# Fitting a minibinder to a charged surface of phosphoglycolate phosphatase

How can a small protein grip a surface where nonpolar patches lie among charges of both signs? Covering those patches releases water, but burying a neighboring charge without a partner is costly. That was the problem posed by this site on phosphoglycolate phosphatase from Alphaproteobacteria.

The target sequence was: MALPRAILFDLDDTLIRAYAQPEEAWRRLLGSFAEPLDAPDAAAIERVRVAVMDEARTLWIDQVAAAKWRLDIPGARRLSTRRALARLGYDDEALADRIADAFTEMRRQEYRLYPDAHATVDALRQAGVKLALVTNGASATQRAKIERFDLAHRFEHIQIEGEFGQGKPELAVYRHALERLGCEAGDAWMVGDNYEWEVVAPQKLGMCGVWYDPFDAGVPATATARPTRIIKRLGELVE

The starting 72-residue minibinder was: MMFTQEQRVELSKLAFAVQEEHFAGKDAKENEKAFKKAFKKASGLNFDDFAKNFDRPDEAYIRLMRILGIQL

This is the structural model for those sequences.
């Protein structure tokens, strides 16, 4: 497939990901709080982990709440952790906040670049492809990731929900990024792991949706749109 | 959207019920069966095929949460 004039890249779970799976990260963190949790064994820690992750599930599945909280993920963690500890009979919001804040910091340190992310982006730049990074979330959070992984100089345009004022899947997001690159939708790809945000929405504008599916989840038979392309490794973009 | 809101609620709830039962040493067979049926109905995919690409089955459930837009 010939290279496009422009590519819009997602950041989280496309160029970078958290090293540990969330359940392992929570298990390790909560183990370090065993004393204040009065947790005599691994089973006690696992009950807290399941409750915290279940409360996070409840918070994030509410779409109205999720749109608010993705601009304040640390606050969301405090809320879900408070609810989990209360549900288990702890009467200690300060402990819940300490746990939530410690997890937020640990999670921040766990991000890693996908192995071929820099090489792929650099090869695309060398081929003359215009690149933008288009990511949801808070300005400070996303800028810290971009700096840590040396991504700023690799992209002609960086667009963050908390700075732009709108996030994916709002169509204005893709239109603005294309305008900044000076490219038409029909000459551009959107690359990312979120089916709705990186495939369905940009294809409504005539972009090629390139779905990054590194775990081979497969396109659901019930999907309303098919991705123009599916990749399992970022390096496929330059092959 | 790939899943309706009702499907997202059902799938996420069943997935966490399975995890809670497995941890508690309980028989999760009924919730696993219900989950796999709901996953097949919502996606047209077989969960066992989906899960084969992960080192442990609990990783597959967590990946599903990510797909559903849930920050864990």
């Amino acid at each position: 497939m010939a290279l496009p004039r422009a590519i819009l890249f997602d950041l989280d779970d496309t160029l970078i990901r958290a090293y540990a799976q969330p359940e392992e990260a929570w298990r390790r963190l909560l183990g370090s709080f065993a004393e204040p949790l009065d947790a005599p064994d691994a089973a006690a820690i696992e009950r807290v982990r399941v409750a915290v992750m279940d409360e996070a599930r409840t918070l994030w599945i509410d779409q109205v709440a999720a749109a608010k909280w993705r601009l304040d993920i640390p606050g969301a963690r405090r809320l879900s952790t408070r609810r989990a500890l209360a549900r288990l009979g702890y009467d200690d919001e300060a402990l819940a906040d300490r746990i939530a804040d410690a997890f937020t910091e640990m999670r921040r340190q766990e991000y890693r670049l996908y192995p071929d992310a820099h090489a792929t982006v650099d090869a695309l730049r060398q081929a003359g492809v215009k690149l933008a990074l288009v990511t949801n979330g808070a300005s400070a959070t996303q800028r810290a990731k971009i700096e840590r992984f040396d991504l700023a100089h690799r992209f002609e345009h960086i667009q963050i929900e908390g700075e732009f004022g709108q996030g994916k899947p709002e169509l204005a997001v893709y239109r603005h990024a294309l305008e900044r690159l000076g490219c038409e939708a029909g000459d551009a790809w959107m690359v990312g792991d979120n089916y709705e945000w990186e495939v369905v929405a940009p294809q409504k504008l005539g972009m090629c949706g390139v779905w990054y599916d590194p775990f081979d989840a497969g396109v659901p038979a019930t999907a309303t749109a098919r991705p123009t392309r599916i990749i399992k490794r970022l390096g496929e973009l330059v092959e | 959207m790939m899943f309706t809101q009702e499907q997202r609620v059902e799938l996420s709830k069943l997935a966490f019920a399975v995890q809670e039962e497995h941890f508690a040493g309980k028989d999760a067979k009924e919730n696993e069966k219900a989950f796999k049926k709901a996953f097949k109905k919502a996606s047209g995919l077989n969960f066992d095929d989906f899960a084969k690409n992960f080192d442990r089955p609990d990783e597959a459930y967590i990946r599903l949460m990510r797909i559903l837009g849930i920050q864990l």

Binder helix 1 lay along the target's V50, M53, R57 and I61. Helices 2 and 3 met the target loop from F215 to T222, while helix 4 and the tail reached the target's D13, P22 and W60.

Each variant was compared with the baseline, the best design up to that point. All structures and outcomes here reflect a model's prediction of the interface rather than a laboratory measurement.

## Helix 1 and the chain ends

The first variant changed S to W at position 12 and F to I at position 16, and the predicted effect was strongly negative. In helix 1, S12 had hydrogen-bonded to the target's R57, while F16 had rested against its M53, D54 and R57. Afterward, the binder could not be placed reliably. Crowding at 12 or losing the ring at 16 could have been responsible.

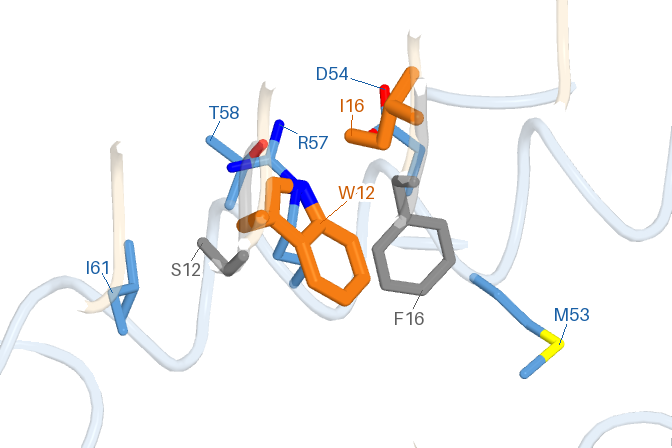
S to W at position 12 and F to I at position 16 are laid onto the earlier pose, with old side chains gray, new ones orange, and target residues including M53, D54 and R57 blue. Each close-up shows one of several predicted models, with close polar atoms joined by dashes; the discussion ignores those that don't recur across predictions.

Next came L to F at position 72, with a large positive predicted effect. This terminal residue kept leucine's contacts with the target's P22 and M53, reached R57, and formed a backbone hydrogen bond to W26. Elsewhere, binder S12 gained contact with target I61, and binder M1 lost a hydrogen bond to target E196. The broad ring probably filled its site better than leucine. This became the baseline.

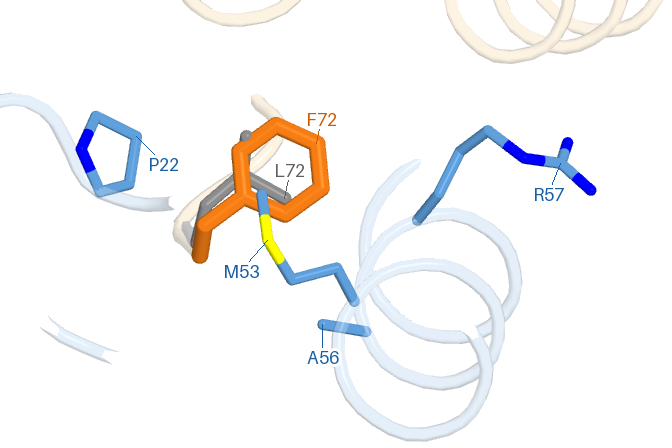
L to F at position 72 is shown among target residues P22, M53, A56 and R57.

Changing M to N at position 2 and E to N at position 20 had a neutral predicted effect. Near the binder's N terminus, N2 hydrogen-bonded to target E196, which methionine had only grazed. In helix 1, N20 replaced a salt bridge to target R49 with a hydrogen bond and removed a negative charge near target E46. Gains and losses may have canceled, and the baseline stayed.

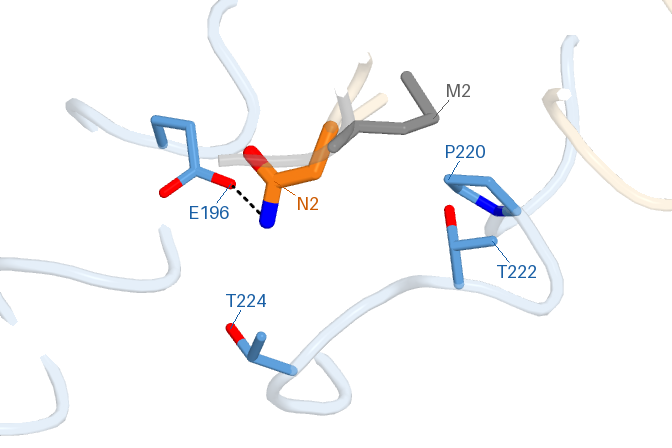
M to N at position 2 appears beside target residues E196, P220 and T222.

For F to R at position 16 with F to I at position 72, the predicted effect was sharply negative. Both rings had lain against the target's M53 and R57, and without them no dependable pose emerged. An arginine might have repelled R57, and isoleucine offered less surface, but their contributions could not be separated.

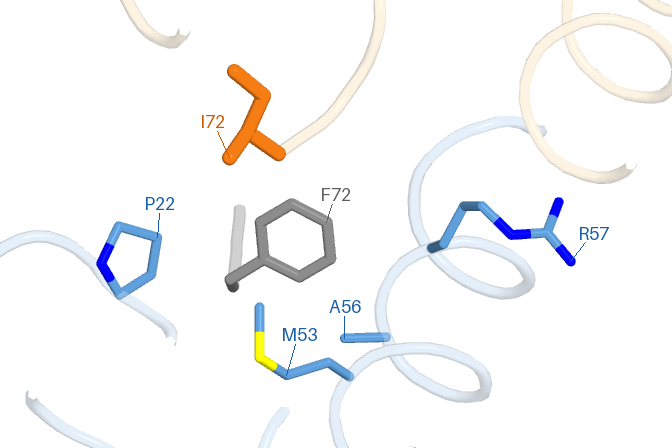
F to I at position 72 is overlaid on the earlier pose, near target residues P22, M53 and R57.

Another variant paired S to Y at position 12 with L to K at position 45. Its predicted effect was strongly negative. The baseline's S12 had touched target R57 and I61, and its loop residue L45 had met target P220. The new arrangement was too uncertain to read, although extra bulk at 12 and a charge beside proline were both plausible liabilities.

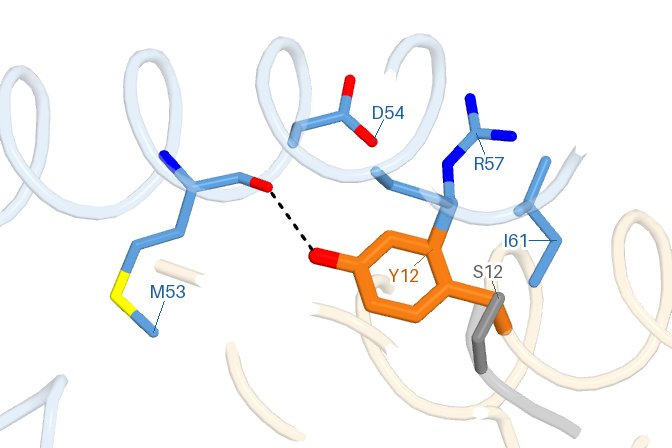
S to Y at position 12 is drawn with target residues M53, D54, R57 and I61.

S to W at position 12 then accompanied F to M at position 72, giving a large negative predicted effect. The mutations removed a hydroxyl and a ring that had both engaged target R57, and the complex had no trustworthy pose. Either loss, or tryptophan's size, could have mattered.

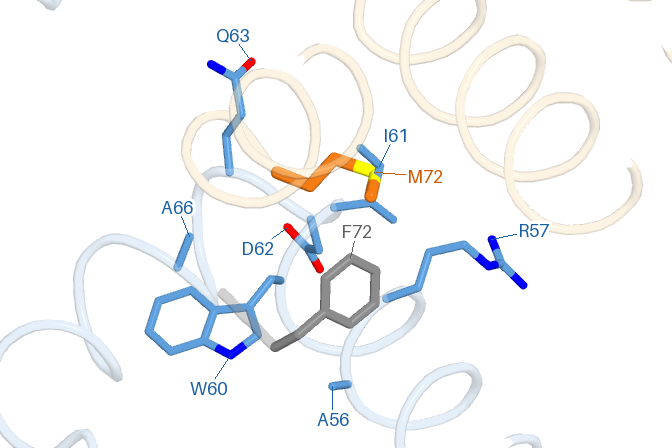
F to M at position 72 is laid onto the earlier pose, with target residues including R57, W60 and I61.

With L to W at position 68 and F to M at position 72, the predicted effect was again strongly negative. L68, in helix 4, had touched target I61, but the new contacts could not be established. Flexible methionine may have been a poor substitute for the terminal ring, though it was never tested without an added tryptophan. The baseline still carried only F72 as a change.

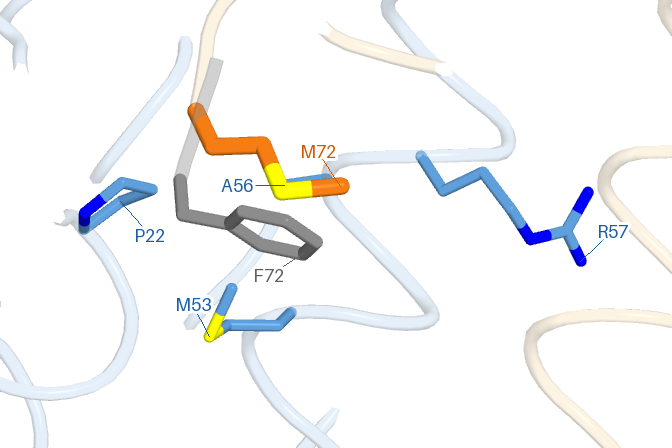
F to M at position 72 is shown against target residues P22, M53, A56 and R57.

## The target's helical face and neighboring loop

The predicted effect of E to T at position 20 with D to E at position 58 was positive. Binder T20 gave up the salt bridge to target R49, escaped the like charge of E46 and settled against V50. Farther along helix 1, binder F23 gained contacts with target E24, R27 and R49. In helix 4, E58 remained near the target's acidic E23, as aspartate had been. The contacts thus pointed toward threonine, without isolating it. Both mutations entered the baseline.

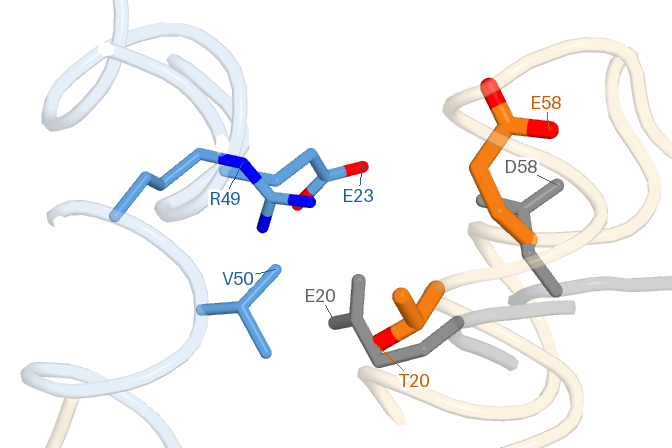
E to T at position 20 and D to E at position 58 appear with target residues E23, R49 and V50.

Combining S to A at position 12 with N to Q at position 53 produced a strongly negative predicted effect. A12 still touched target R57 and I61 but lost the hydrogen bond to R57. In helix 3, Q53 lay against target F215 and D216 without asparagine's bond to the F215 backbone. The backbone bond between binder S43 and target A221 also disappeared. Touching the surface apparently could not replace well-placed polar bonds, and the variant was dropped.

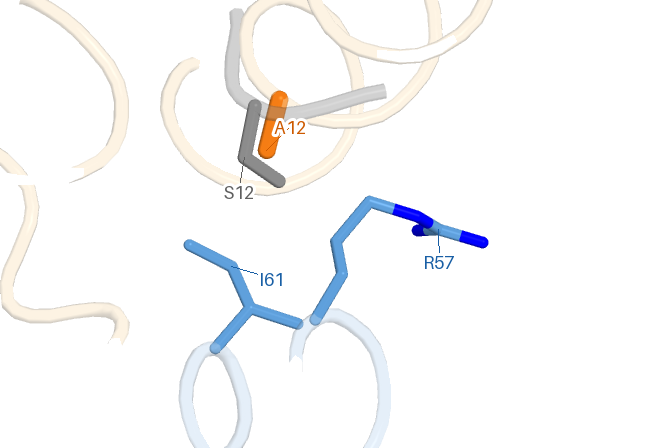
S to A at position 12 is shown beside target residues R57 and I61.

Q to S at position 19 came with F to Y at position 39, and the predicted effect was positive. In helix 1, glutamine had only brushed target E23 and R49, whereas S19 hydrogen-bonded to E23. In helix 2, Y39 just reached target A217, where phenylalanine had made no consistent contact. A short side chain may have bonded at less cost in flexibility, but tyrosine's share remained unknown. Both were carried forward.

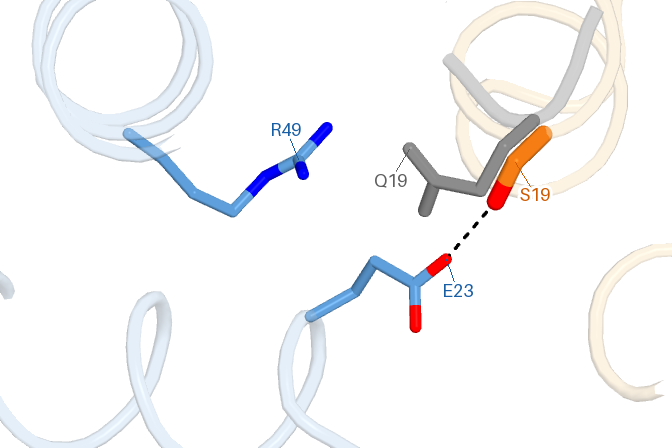
Q to S at position 19 is drawn with target residues E23 and R49.

## Helix 4 and the edges of the interface

Two charge reversals, E to R at position 58 and E to K at position 59, had essentially no predicted effect. R58 formed salt bridges with target E23 and E24, where glutamate had made little contact, and K59 kept the contact with target Q21. However, binder S19 lost its bond to E23. The new pairing may simply have displaced an existing one, and the baseline held.

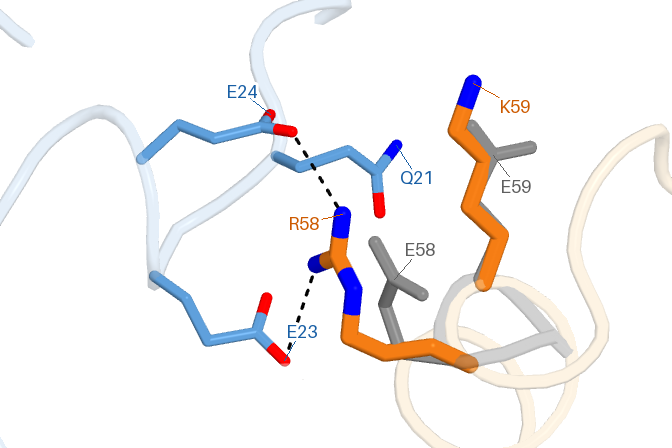
E to R at position 58 and E to K at position 59 appear near target residues Q21, E23 and E24.

For S to W at position 43 and R to M at position 63, the predicted effect was neutral. In helix 2, W43 retained serine's contacts with target P220 and A221 and added a hydrogen bond to the G218 backbone. In helix 4, M63 still touched target F215, but lost both the salt bridge to D13 and the like-charge encounter with R17. These trades seemed to balance, and neither mutation was kept.

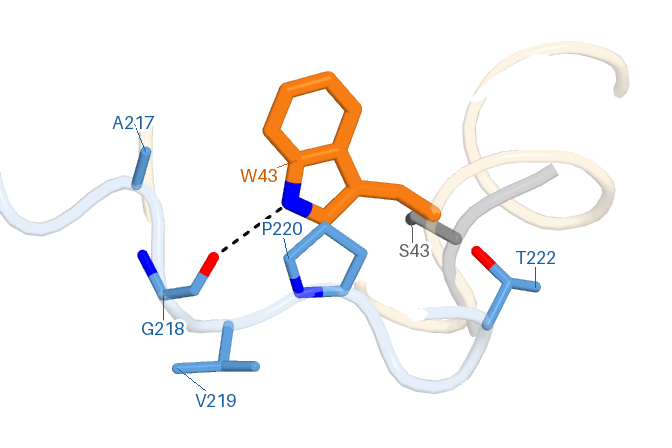
S to W at position 43 is shown along target residues A217, G218, V219, P220 and T222.

The predicted effect was negative when E to Y at position 59 was joined by L to Y at position 68. Y59 kept contact with target Q21 and added a hydrogen bond to E24, but Y68 lost leucine's hold on target I61. Binder S12 also left I61, and binder R63 lost its salt bridge to target D13. Looser packing around I61 may have outweighed the new bond, and the variant was set aside.

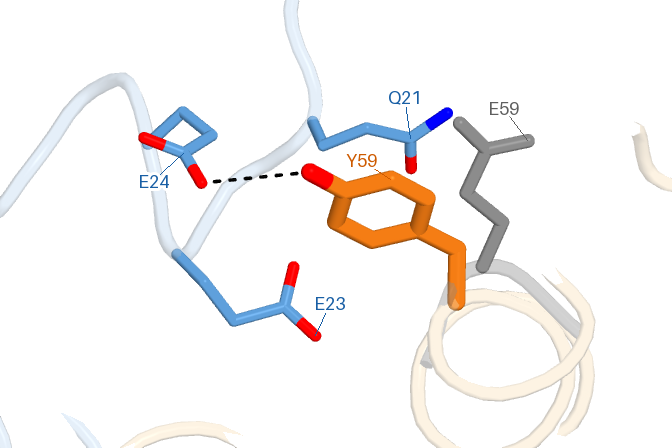
E to Y at position 59 is drawn beside target residues Q21, E23 and E24.

On its own, F to Y at position 72 had a neutral predicted effect. The ring still met target P22 and M53, touched A56 instead of R57, and hydrogen-bonded to the M53 backbone. Its own backbone bond moved from target W26 to R107. The site appeared to accept either ring, and F72 stayed.

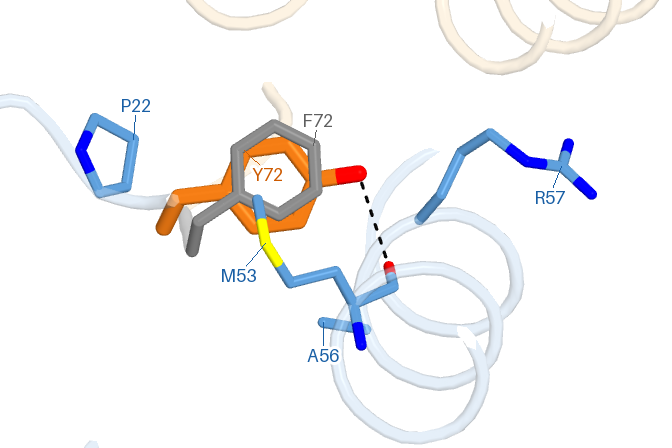
F to Y at position 72 appears among target residues P22, M53, A56 and R57.

At the other end, M to V at position 1 and M to Q at position 2 made no appreciable predicted difference. Position 1 moved from target E196 to P220, while Q2 exchanged packing against target Y195, W211 and P220 for a hydrogen bond to E196. This terminus seemed adaptable, and the baseline kept its methionines.

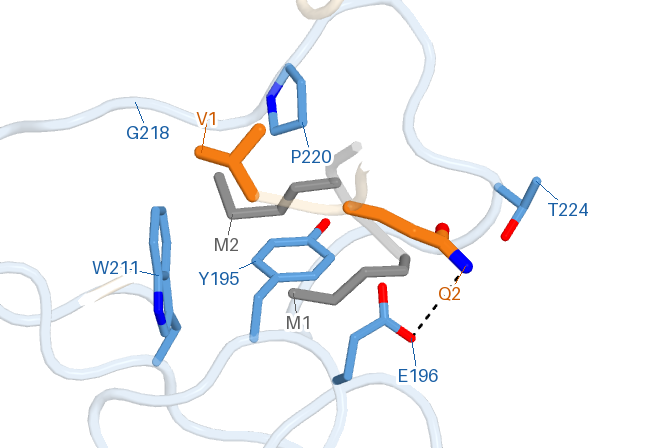
M to V at position 1 and M to Q at position 2 are shown with target residues including Y195, E196, W211 and P220.

The predicted effect of E to L at position 59 was also neutral. Leucine rested against target Q21 as glutamate had, and binder R56 regained a salt bridge to target E24. Charge at 59 therefore seemed unimportant, and the mutation was not adopted.

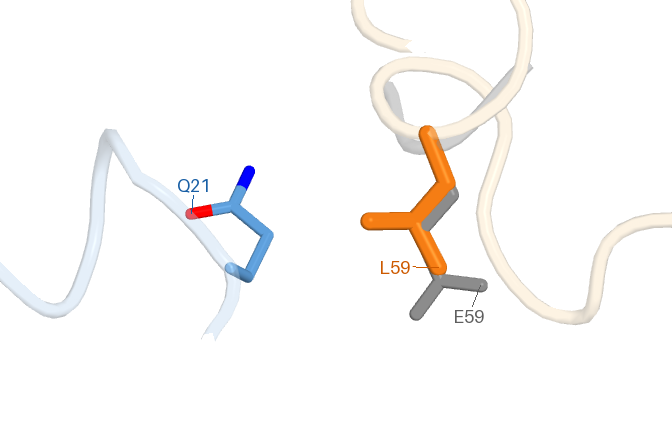
E to L at position 59 is shown next to target residue Q21.

## The whole interface

The best design overall was the baseline carrying S19, T20, Y39, E58 and F72. Relative to the start, their combined predicted effect was strongly positive.

Its sequence was: MMFTQEQRVELSKLAFAVSTEHFAGKDAKENEKAFKKAYKKASGLNFDDFAKNFDRPEEAYIRLMRILGIQF

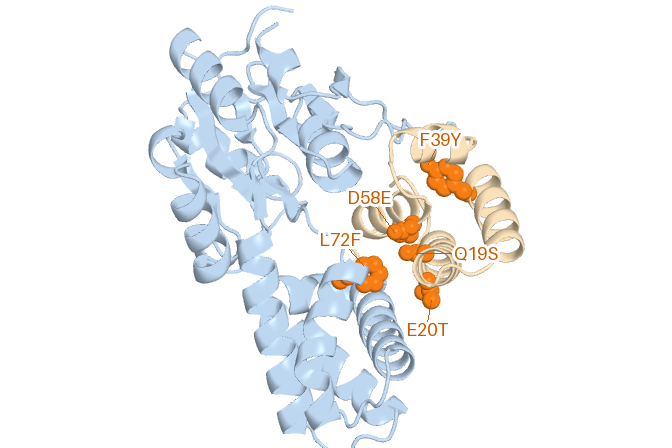
The whole final complex is shown with the target pale blue, the binder pale orange, and side chains that differ from the start as orange spheres.

What, then, did this target want? Most clearly, the predictions favored an aromatic ring, F or Y, at binder position 72, against target P22 and M53. Paired mutations suggested a small hydrogen-bonding serine at 12 and phenylalanine at 16, both beside target R57. They also supported asparagine at 53 for the target's F215 backbone, and leucines at 45 and 68 for its P220 and I61. Short hydroxyl-bearing side chains at 19 and 20 were favored, each alongside another mutation, with binder F23 packing nearby.

Binder positions 1, 2 and 59 tolerated different chemistries, and added salt bridges from 58 brought no net predicted gain. The predictions disfavored variants that put bulk or alanine at 12, removed the ring at 16 or 72, charged position 45, or placed a large aromatic at 68, although most of those warnings rested on mutations made in pairs.